The starting design is a 120-residue nanobody set against a glutaredoxin domain-containing protein from Enterococcaceae.

Target sequence: MKTQQLTIYTRPTCLDCQDLKLFLNENNVAYLLKEVATGSQEEEELIALTGNRIVPTLHFQPKGLFKKAQLFTGFAANRQAIIKLLTLA

Starting design: DVQLVESGGGLVQAGGSLGLSCAASGTVSSDNIRGWYRQAPGKQREMVATSRAGRPDRYADSAKGRFTISRDNAKNTVYLQMNSLKPEDTAVYYCNYVDPLSPNVIILYWGQGTQVTVSS

The two are predicted to dock like this:
Amino acid sequence: MKTQQLTIYTRPTCLDCQDLKLFLNENNVAYLLKEVATGSQEEEELIALTGNRIVPTLHFQPKGLFKKAQLFTGFAANRQAIIKLLTLA
Amino acid sequence: DVQLVESGGGLVQAGGSLGLSCAASGTVSSDNIRGWYRQAPGKQREMVATSRAGRPDRYADSAKGRFTISRDNAKNTVYLQMNSLKPEDTAVYYCNYVDPLSPNVIILYWGQGTQVTVSS
Repeated sequence: MKTQQLTIYTRPTCLDCQDLKLFLNENNVAYLLKEVATGSQEEEELIALTGNRIVPTLHFQPKGLFKKAQLFTGFAANRQAIIKLLTLA
Repeated sequence: DVQLVESGGGLVQAGGSLGLSCAASGTVSSDNIRGWYRQAPGKQREMVATSRAGRPDRYADSAKGRFTISRDNAKNTVYLQMNSLKPEDTAVYYCNYVDPLSPNVIILYWGQGTQVTVSS
């Protein structure tokens, strides 16, 4: 996480999103929050970056040169990979 | 890995036109999304247009009716034709390719950007 920015795309009614926010907050992980509403600019961004509307989506963007970034669709499905990427293991 | 190179930027008068291109080296999934984003000084990067094979192209409201995204799969290239340019279109323009590696892991590749400056 030291060399990356984290943005999360969520909906208020999404349980996996709530689990993600709790996890990040409990581990003092900084993130930008984008709440996704149908037809919103945030939804358009999510579709542009992933090709879908699935939340939560985690966007890890390296600082400096922006040549390669990684996105995860879903928190529970990617829990171990996310923990490793955040260096919380 | 994939590397993206943008070209076609420059200085243009308001009301003018400019065509951007972005060529990718390397291999991406056939179901990739290609896009153009821009970032003006002091602002966050914003989506301008995206293209996915078999789907309608998508545009930001600020680009609709003036910009056209297109792609050439044989050349692994994406284009942005910008017409009726305004000073507020001044920004660094970045292309990206979205590569869905698996159902839940996506890799984004970004270019280094090309400057577009629209004089009033």

Nothing here is measured: every structure and every effect on binding is a model's prediction. Numbering runs sequentially along each chain, without an antibody scheme.

The binder's CDR3 loop lies along a target strand, with N104, I106 and L108 making backbone-to-backbone hydrogen bonds to target T73, L71 and A69. CDR2 meets the target helix carrying E44, I47 and A48, while framework residue D1 forms a salt bridge with target K68. In each round, a script edits the current lead, the best binder so far.

## Round 1

The edits are V to I at position 98 and I to V at position 106. V98 rests against target L49, and I106 against target T50 and L71. It seems that this pair is strongly unfavorable to predicted binding. The model cannot place the variant reliably. Valine may underfill the space at 106, though neither edit is tested alone.

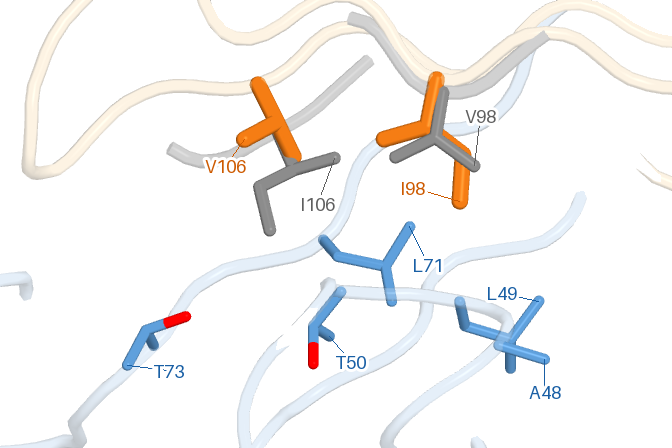
Edits I106V and V98I overlaid on the starting pose, with old side chains gray, new ones orange, and target residues including L49, T50 and L71 blue. Only one of the repeated predictions is pictured each time, with dashes for its possible hydrogen bonds; some don't hold up in repeat predictions, and the text doesn't count them.

## Round 2

Next come I to W at position 33, T to I at 50 and L to S at 108. I33 grazes the target helix, binder T50 touches target A48, and L108 meets target L49, H59, A69 and L71. Once these edits are made, the binder is expected to grip more loosely than the current lead.

W33 gains a hydrogen bond to the backbone of target A48, but S108 keeps only its backbone bond, and R52 and R58 lose contacts. A hydroxyl may suit the largely nonpolar patch at 108 poorly, or tryptophan may displace CDR2.

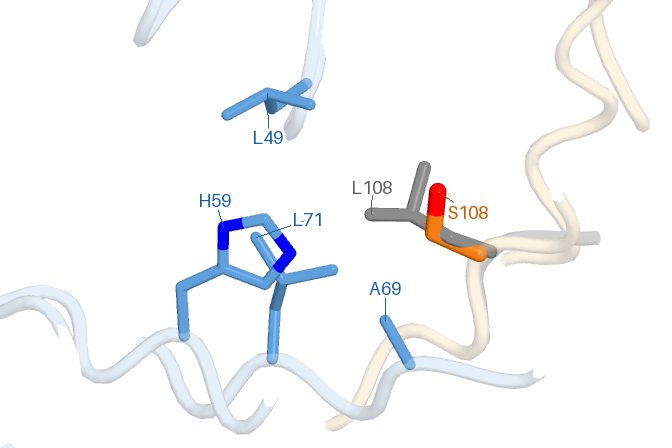
Edit L108S beside target L49, H59, A69 and L71.

## Round 3

This round makes D to P at position 57, L to I at 101 and N to T at 104. Only N104 has a steady contact, its backbone bond to target T73. Predicted target engagement improves, and the variant becomes the current lead.

T104 keeps that bond and adds a hydrogen bond to target N78. This is the likeliest source of the gain, since P57 and I101 make no lasting contact, although either could influence loop shape.

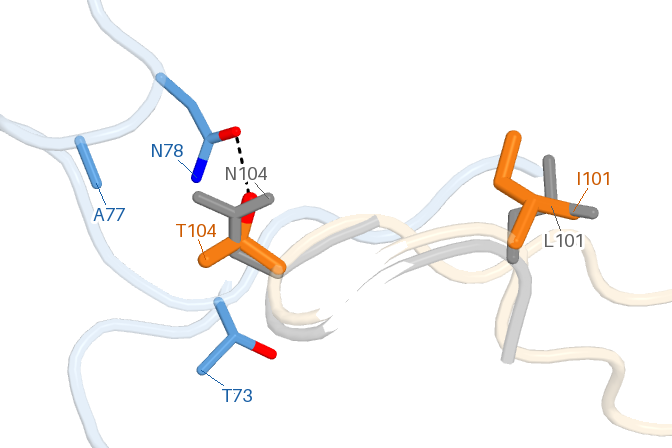
Edits N104T and L101I with target T73, A77 and N78.

## Round 4

The edits are T to L at position 104, L to S at 108 and Y to Q at 109. T104 bonds to target T73 and N78, L108 covers the patch around target L71, and Y109 leans on target K68. In the current lead, the combination appears highly unfavorable to modelled binding. No dependable pose emerges. Leucine cannot replace threonine's side-chain hydrogen bond, and the polar replacements may weaken the packing.

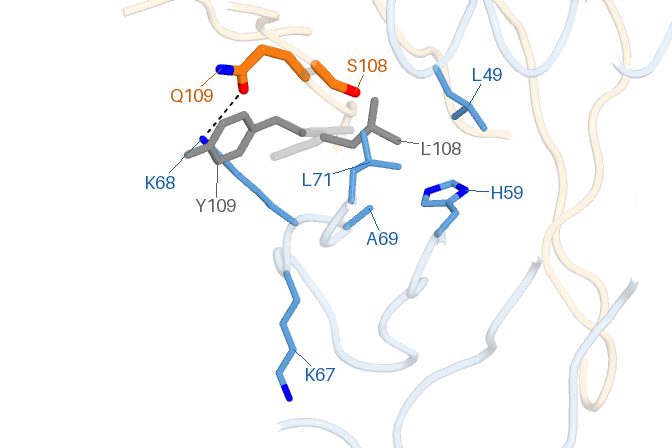
Edits L108S and Y109Q near target H59, K68, A69 and L71.

## Round 5

Here we have T to I at position 104, I to L at 106 and L to Y at 108. The old side chains reach target N78, T50 and L49, respectively, among other partners. With these edits, the binder is predicted to hold on far more loosely. Its placement is uncertain, but tyrosine may be too bulky at 108, and isoleucine offers target N78 no hydroxyl.

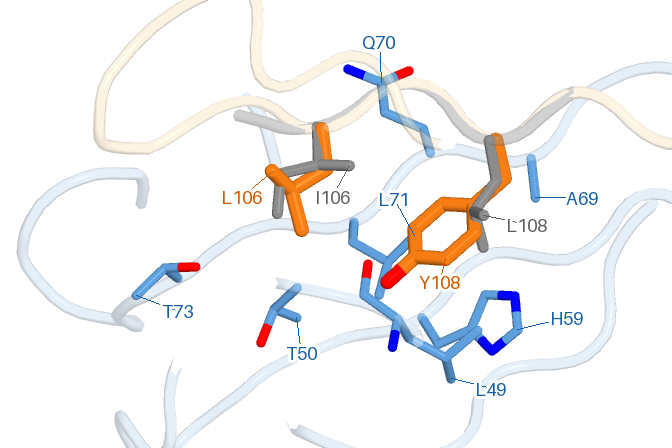
Edits L108Y and I106L overlaid on the lead's pose, near target T50, H59 and L71.

## Round 6

The same residues, with the same partners, change again: T to N at position 104, I to T at 106 and L to K at 108. Computed engagement falls sharply, leaving no trustworthy pose. The starting design accommodates N104, so suspicion falls mainly on putting a hydroxyl and a charge beside target L71, where shedding their water would be costly.

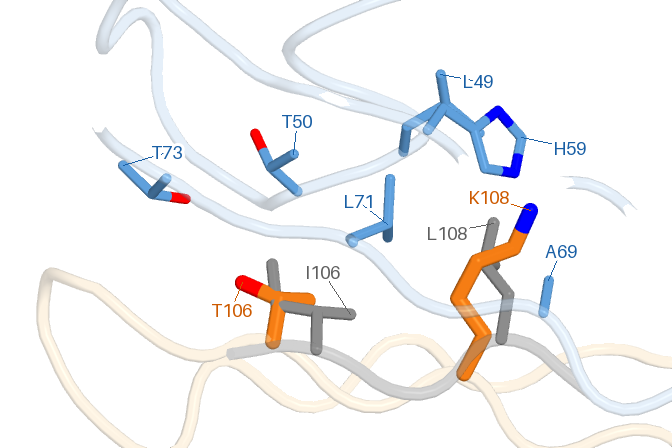
Edits L108K and I106T beside target L49, T50 and L71.

## Round 7

The edits are R to S at position 52, I to V at 106, L to H at 108 and Y to Q at 109. R52 bonds to the backbone of target G51, while the others pack along the target strand from K68 to L71. This set seems very unfavorable to predicted binding. With no reliable pose, we can only infer that smaller or more polar side chains weaken several contacts together.

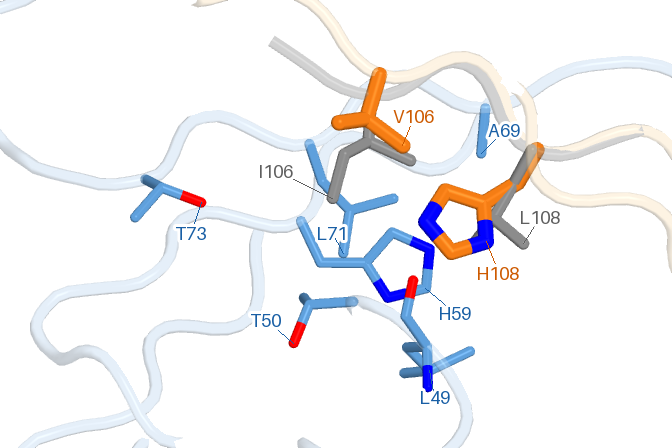
Edits L108H and I106V overlaid on the lead's pose, near target T50, H59 and L71.

## Round 8

CDR2 receives R to F at position 52 and R to L at 58. R52 bonds to target G51, and R58 touches target I47 and forms a salt bridge with target E44. Once both edits are made, the binder is expected to grip more tightly, and it becomes the current lead.

F52 lies against target I47 and G51, and L58 against target E44. Binder R34 and R55 gain hydrogen bonds to the target backbone, although the D1 salt bridge and packing against target L49 are lost. Nonpolar cover over this helix apparently outweighs the exposed charge pairs.

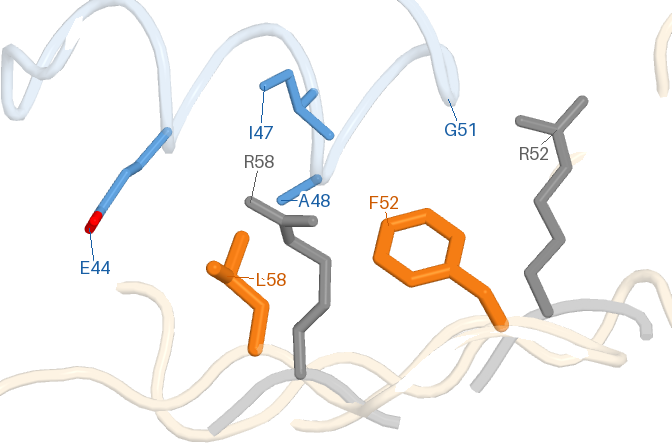
Edits R58L and R52F with target E44, I47, A48 and G51.

## Round 9

The edits are T to W at position 50, R to I at 55, I to R at 107 and L to Y at 108. In order, the old residues contact target A48, G51, K68 with Q70, and A69 with L71. Modelled engagement is greatly reduced, and no pose is convincing. The large rings may crowd the interface, and R107 could repel target K68.

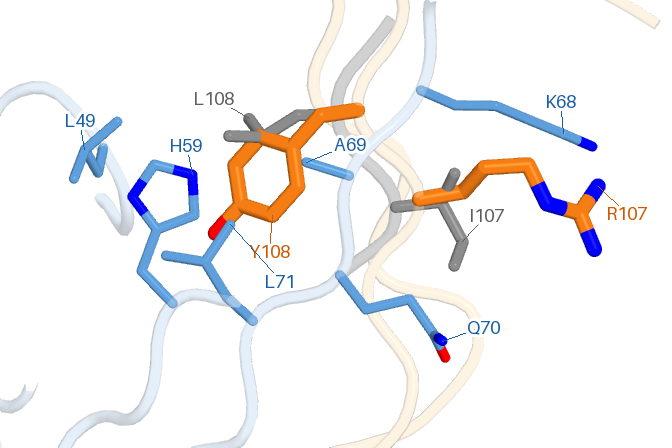
Edits L108Y and I107R overlaid on the lead's pose, near target K68, A69, Q70 and L71.

## Round 10

This round pairs V to I at position 98 with L to A at 108. V98 now only brushes target L49, while L108 sits against target A69 and L71. Placed in the current lead, the pair seems favorable to predicted binding and is carried forward.

I98 reaches target L49, and A108 retains only its backbone bond. The D1 salt bridge returns, and binder R45 bonds to target Q61. These gains may offset the lost packing, and a small nonpolar residue looks tolerable at 108.

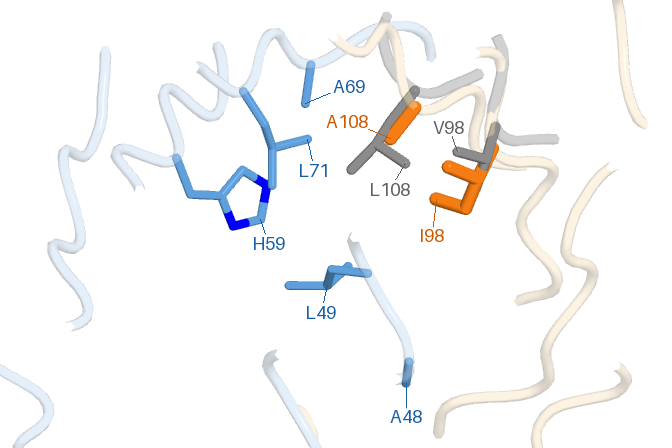
Edits L108A and V98I beside target L49, A69 and L71.

## Round 11

The edits are R to Q at position 55, I to L at 106 and A to L at 108. R55 grazes target G51, I106 touches target T50 and L71, and A108 bonds to the backbone of target A69. After these edits, the binder is predicted to grip far more loosely.

L106 keeps isoleucine's contacts and L108 regains packing, while I98 leaves target L49 and R45 leaves target Q61. Such modest shifts do not explain so large a drop.

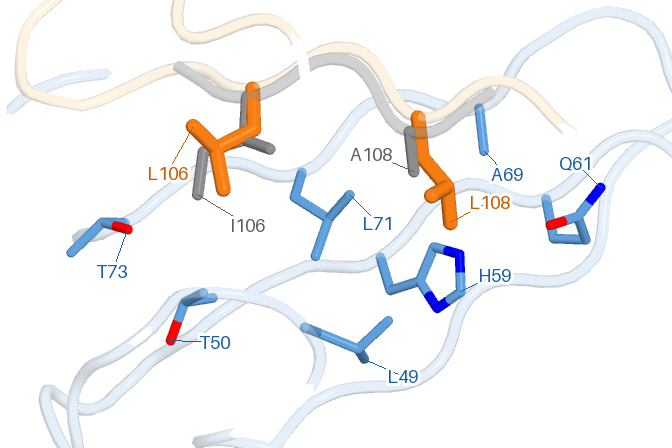
Edits I106L and A108L near target L49, T50, Q61, A69 and L71.

## Round 12

I to L at position 106 and A to L at 108 recur on the target strand, now with G to Y at 54 and P to R at 100. Neither G54 nor P100 has a steady target contact. Predicted engagement improves, making this the current lead.

R100 hydrogen-bonds to the backbone of target T50, both leucines meet target L71, and I33, F52 and L58 add packing. Y54 finds no lasting partner. Carbonyls at a helix end often lack hydrogen-bond donors, so arginine plausibly helps here, though its effect is not isolated.

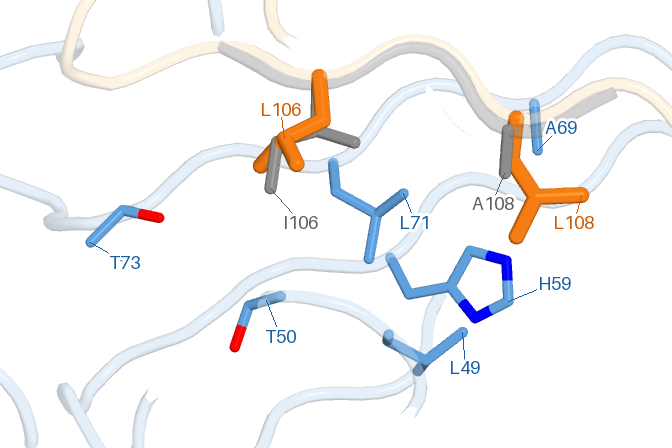
Edits I106L and A108L with target T50, H59, A69 and L71.

## Round 13

Next are R to N at position 100, L to V at 106 and L to N at 108. R100 bonds to target T50, and the leucines flank target L71. These edits appear strongly unfavorable to computed binding, and the model settles on no clear pose. N100 and V106 may be too short for their partners, and N108 too polar.

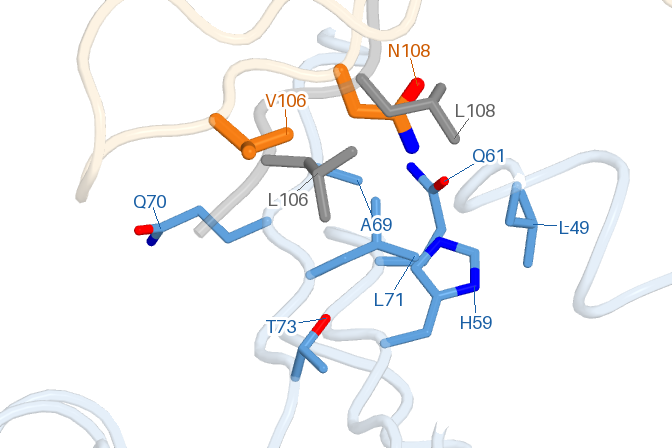
Edits L106V and L108N overlaid on the lead's pose, near target L49, A69 and L71.

## Round 14

The edits are T to L at position 50, I to F at 98 and V to I at 105. The old residues touch target A48, L49 and F72, respectively. With these in place, the expected grip is much looser than the current lead's. Each replacement is larger, which suggests crowding, but there is no reliable pose in which to locate a clash.

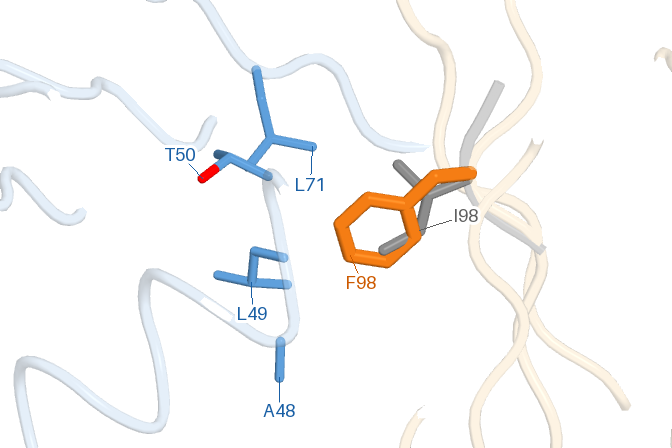
Edit I98F overlaid on the lead's pose, near target A48, L49, T50 and L71.

## Round 15

This round makes A to V at position 53, D to S at 99, R to P at 100 and T to G at 104. A53 and D99 lack steady contacts, R100 bonds to target T50, and T104 to target T73 and N78. Predicted engagement drops steeply.

G104 keeps the backbone pairing, but the bonds to target T50 and N78 vanish, along with packing by binder I33, M47 and I98. Losing those bonds while adding a flexible glycine may loosen CDR3.

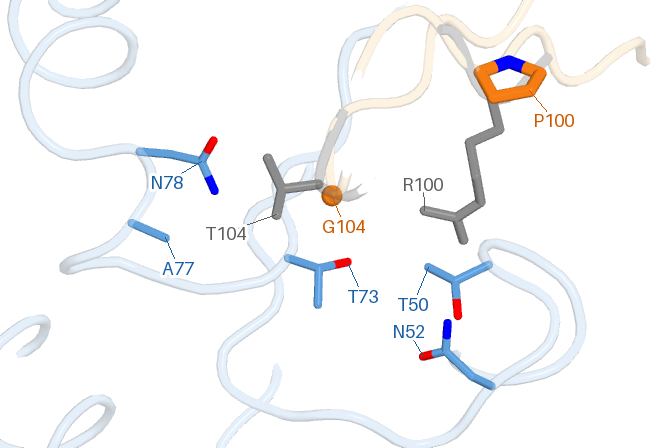
Edits T104G and R100P with target T50, T73 and N78.

## Round 16

The edits are S to D at position 30, R to M at 34 and R to Q at 55. Only R55 has a steady contact, a hydrogen bond to the backbone of target G51. The set seems roughly inconsequential for predicted binding, so the current lead stays. Q55 merely skims target I47 and G51, suggesting that arginine's bond is dispensable.

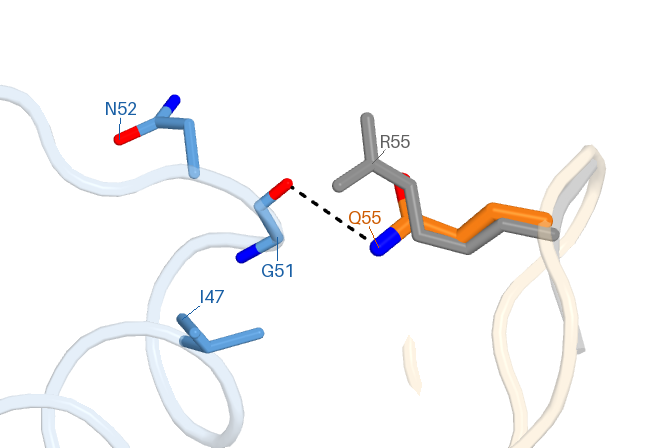
Edit R55Q beside target I47, G51 and N52.

## Round 17

The edits are L to T at position 106 and L to I at 108. L106 rests on target T50 and L71, and L108 on target A69 and L71. Once they are made, the binder is predicted to grip more loosely.

I108 keeps its partners and adds target H59, but T106 and R100 both lose contact with target T50. The short, polar threonine is therefore the likelier cause.

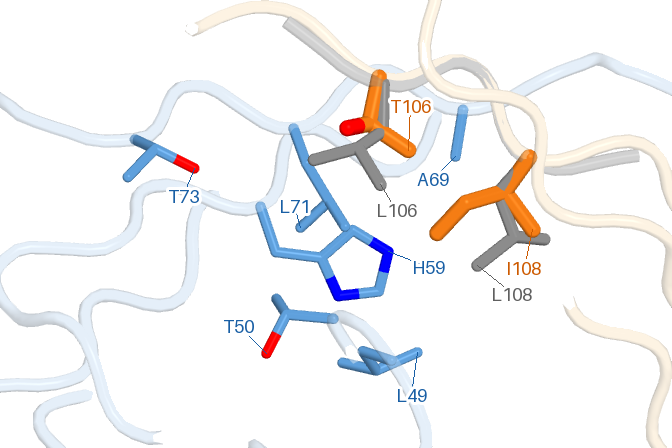
Edits L108I and L106T near target T50, H59, A69 and L71.

## What the predictions favor

The best design comes from round 12 and is predicted to bind far better than the start, with a confidently modelled interface.

Final design: DVQLVESGGGLVQAGGSLGLSCAASGTVSSDNIRGWYRQAPGKQREMVATSFAYRPPLYADSAKGRFTISRDNAKNTVYLQMNSLKPEDTAVYYCNYIDRISPTVLILYWGQGTQVTVSS

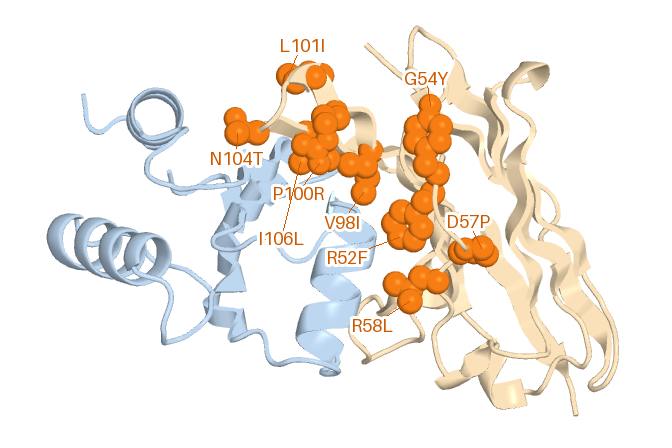
The whole final complex, with the target pale blue, the binder pale orange and side chains that differ from the start as orange spheres.

Because edits always come in groups, preferences at single positions remain inferences. The predictions favor a CDR3 whose backbone pairs with the target strand through positions 104, 106 and 108, supported by nonpolar side chains: isoleucine or leucine at 106, leucine or alanine at 108, and isoleucine at 98 against target L49. Polar groups suit places with a definite partner, as with T104 at target N78 and R100 at the backbone of target T50. Over the target helix, F52 and L58 together are preferred to arginines.

The predictions argue against valine or threonine at 106, polar, charged or aromatic residues at 108, added bulk at binder position 50, a ring at 98, and giving up the side-chain hydrogen bonds at 100 and 104.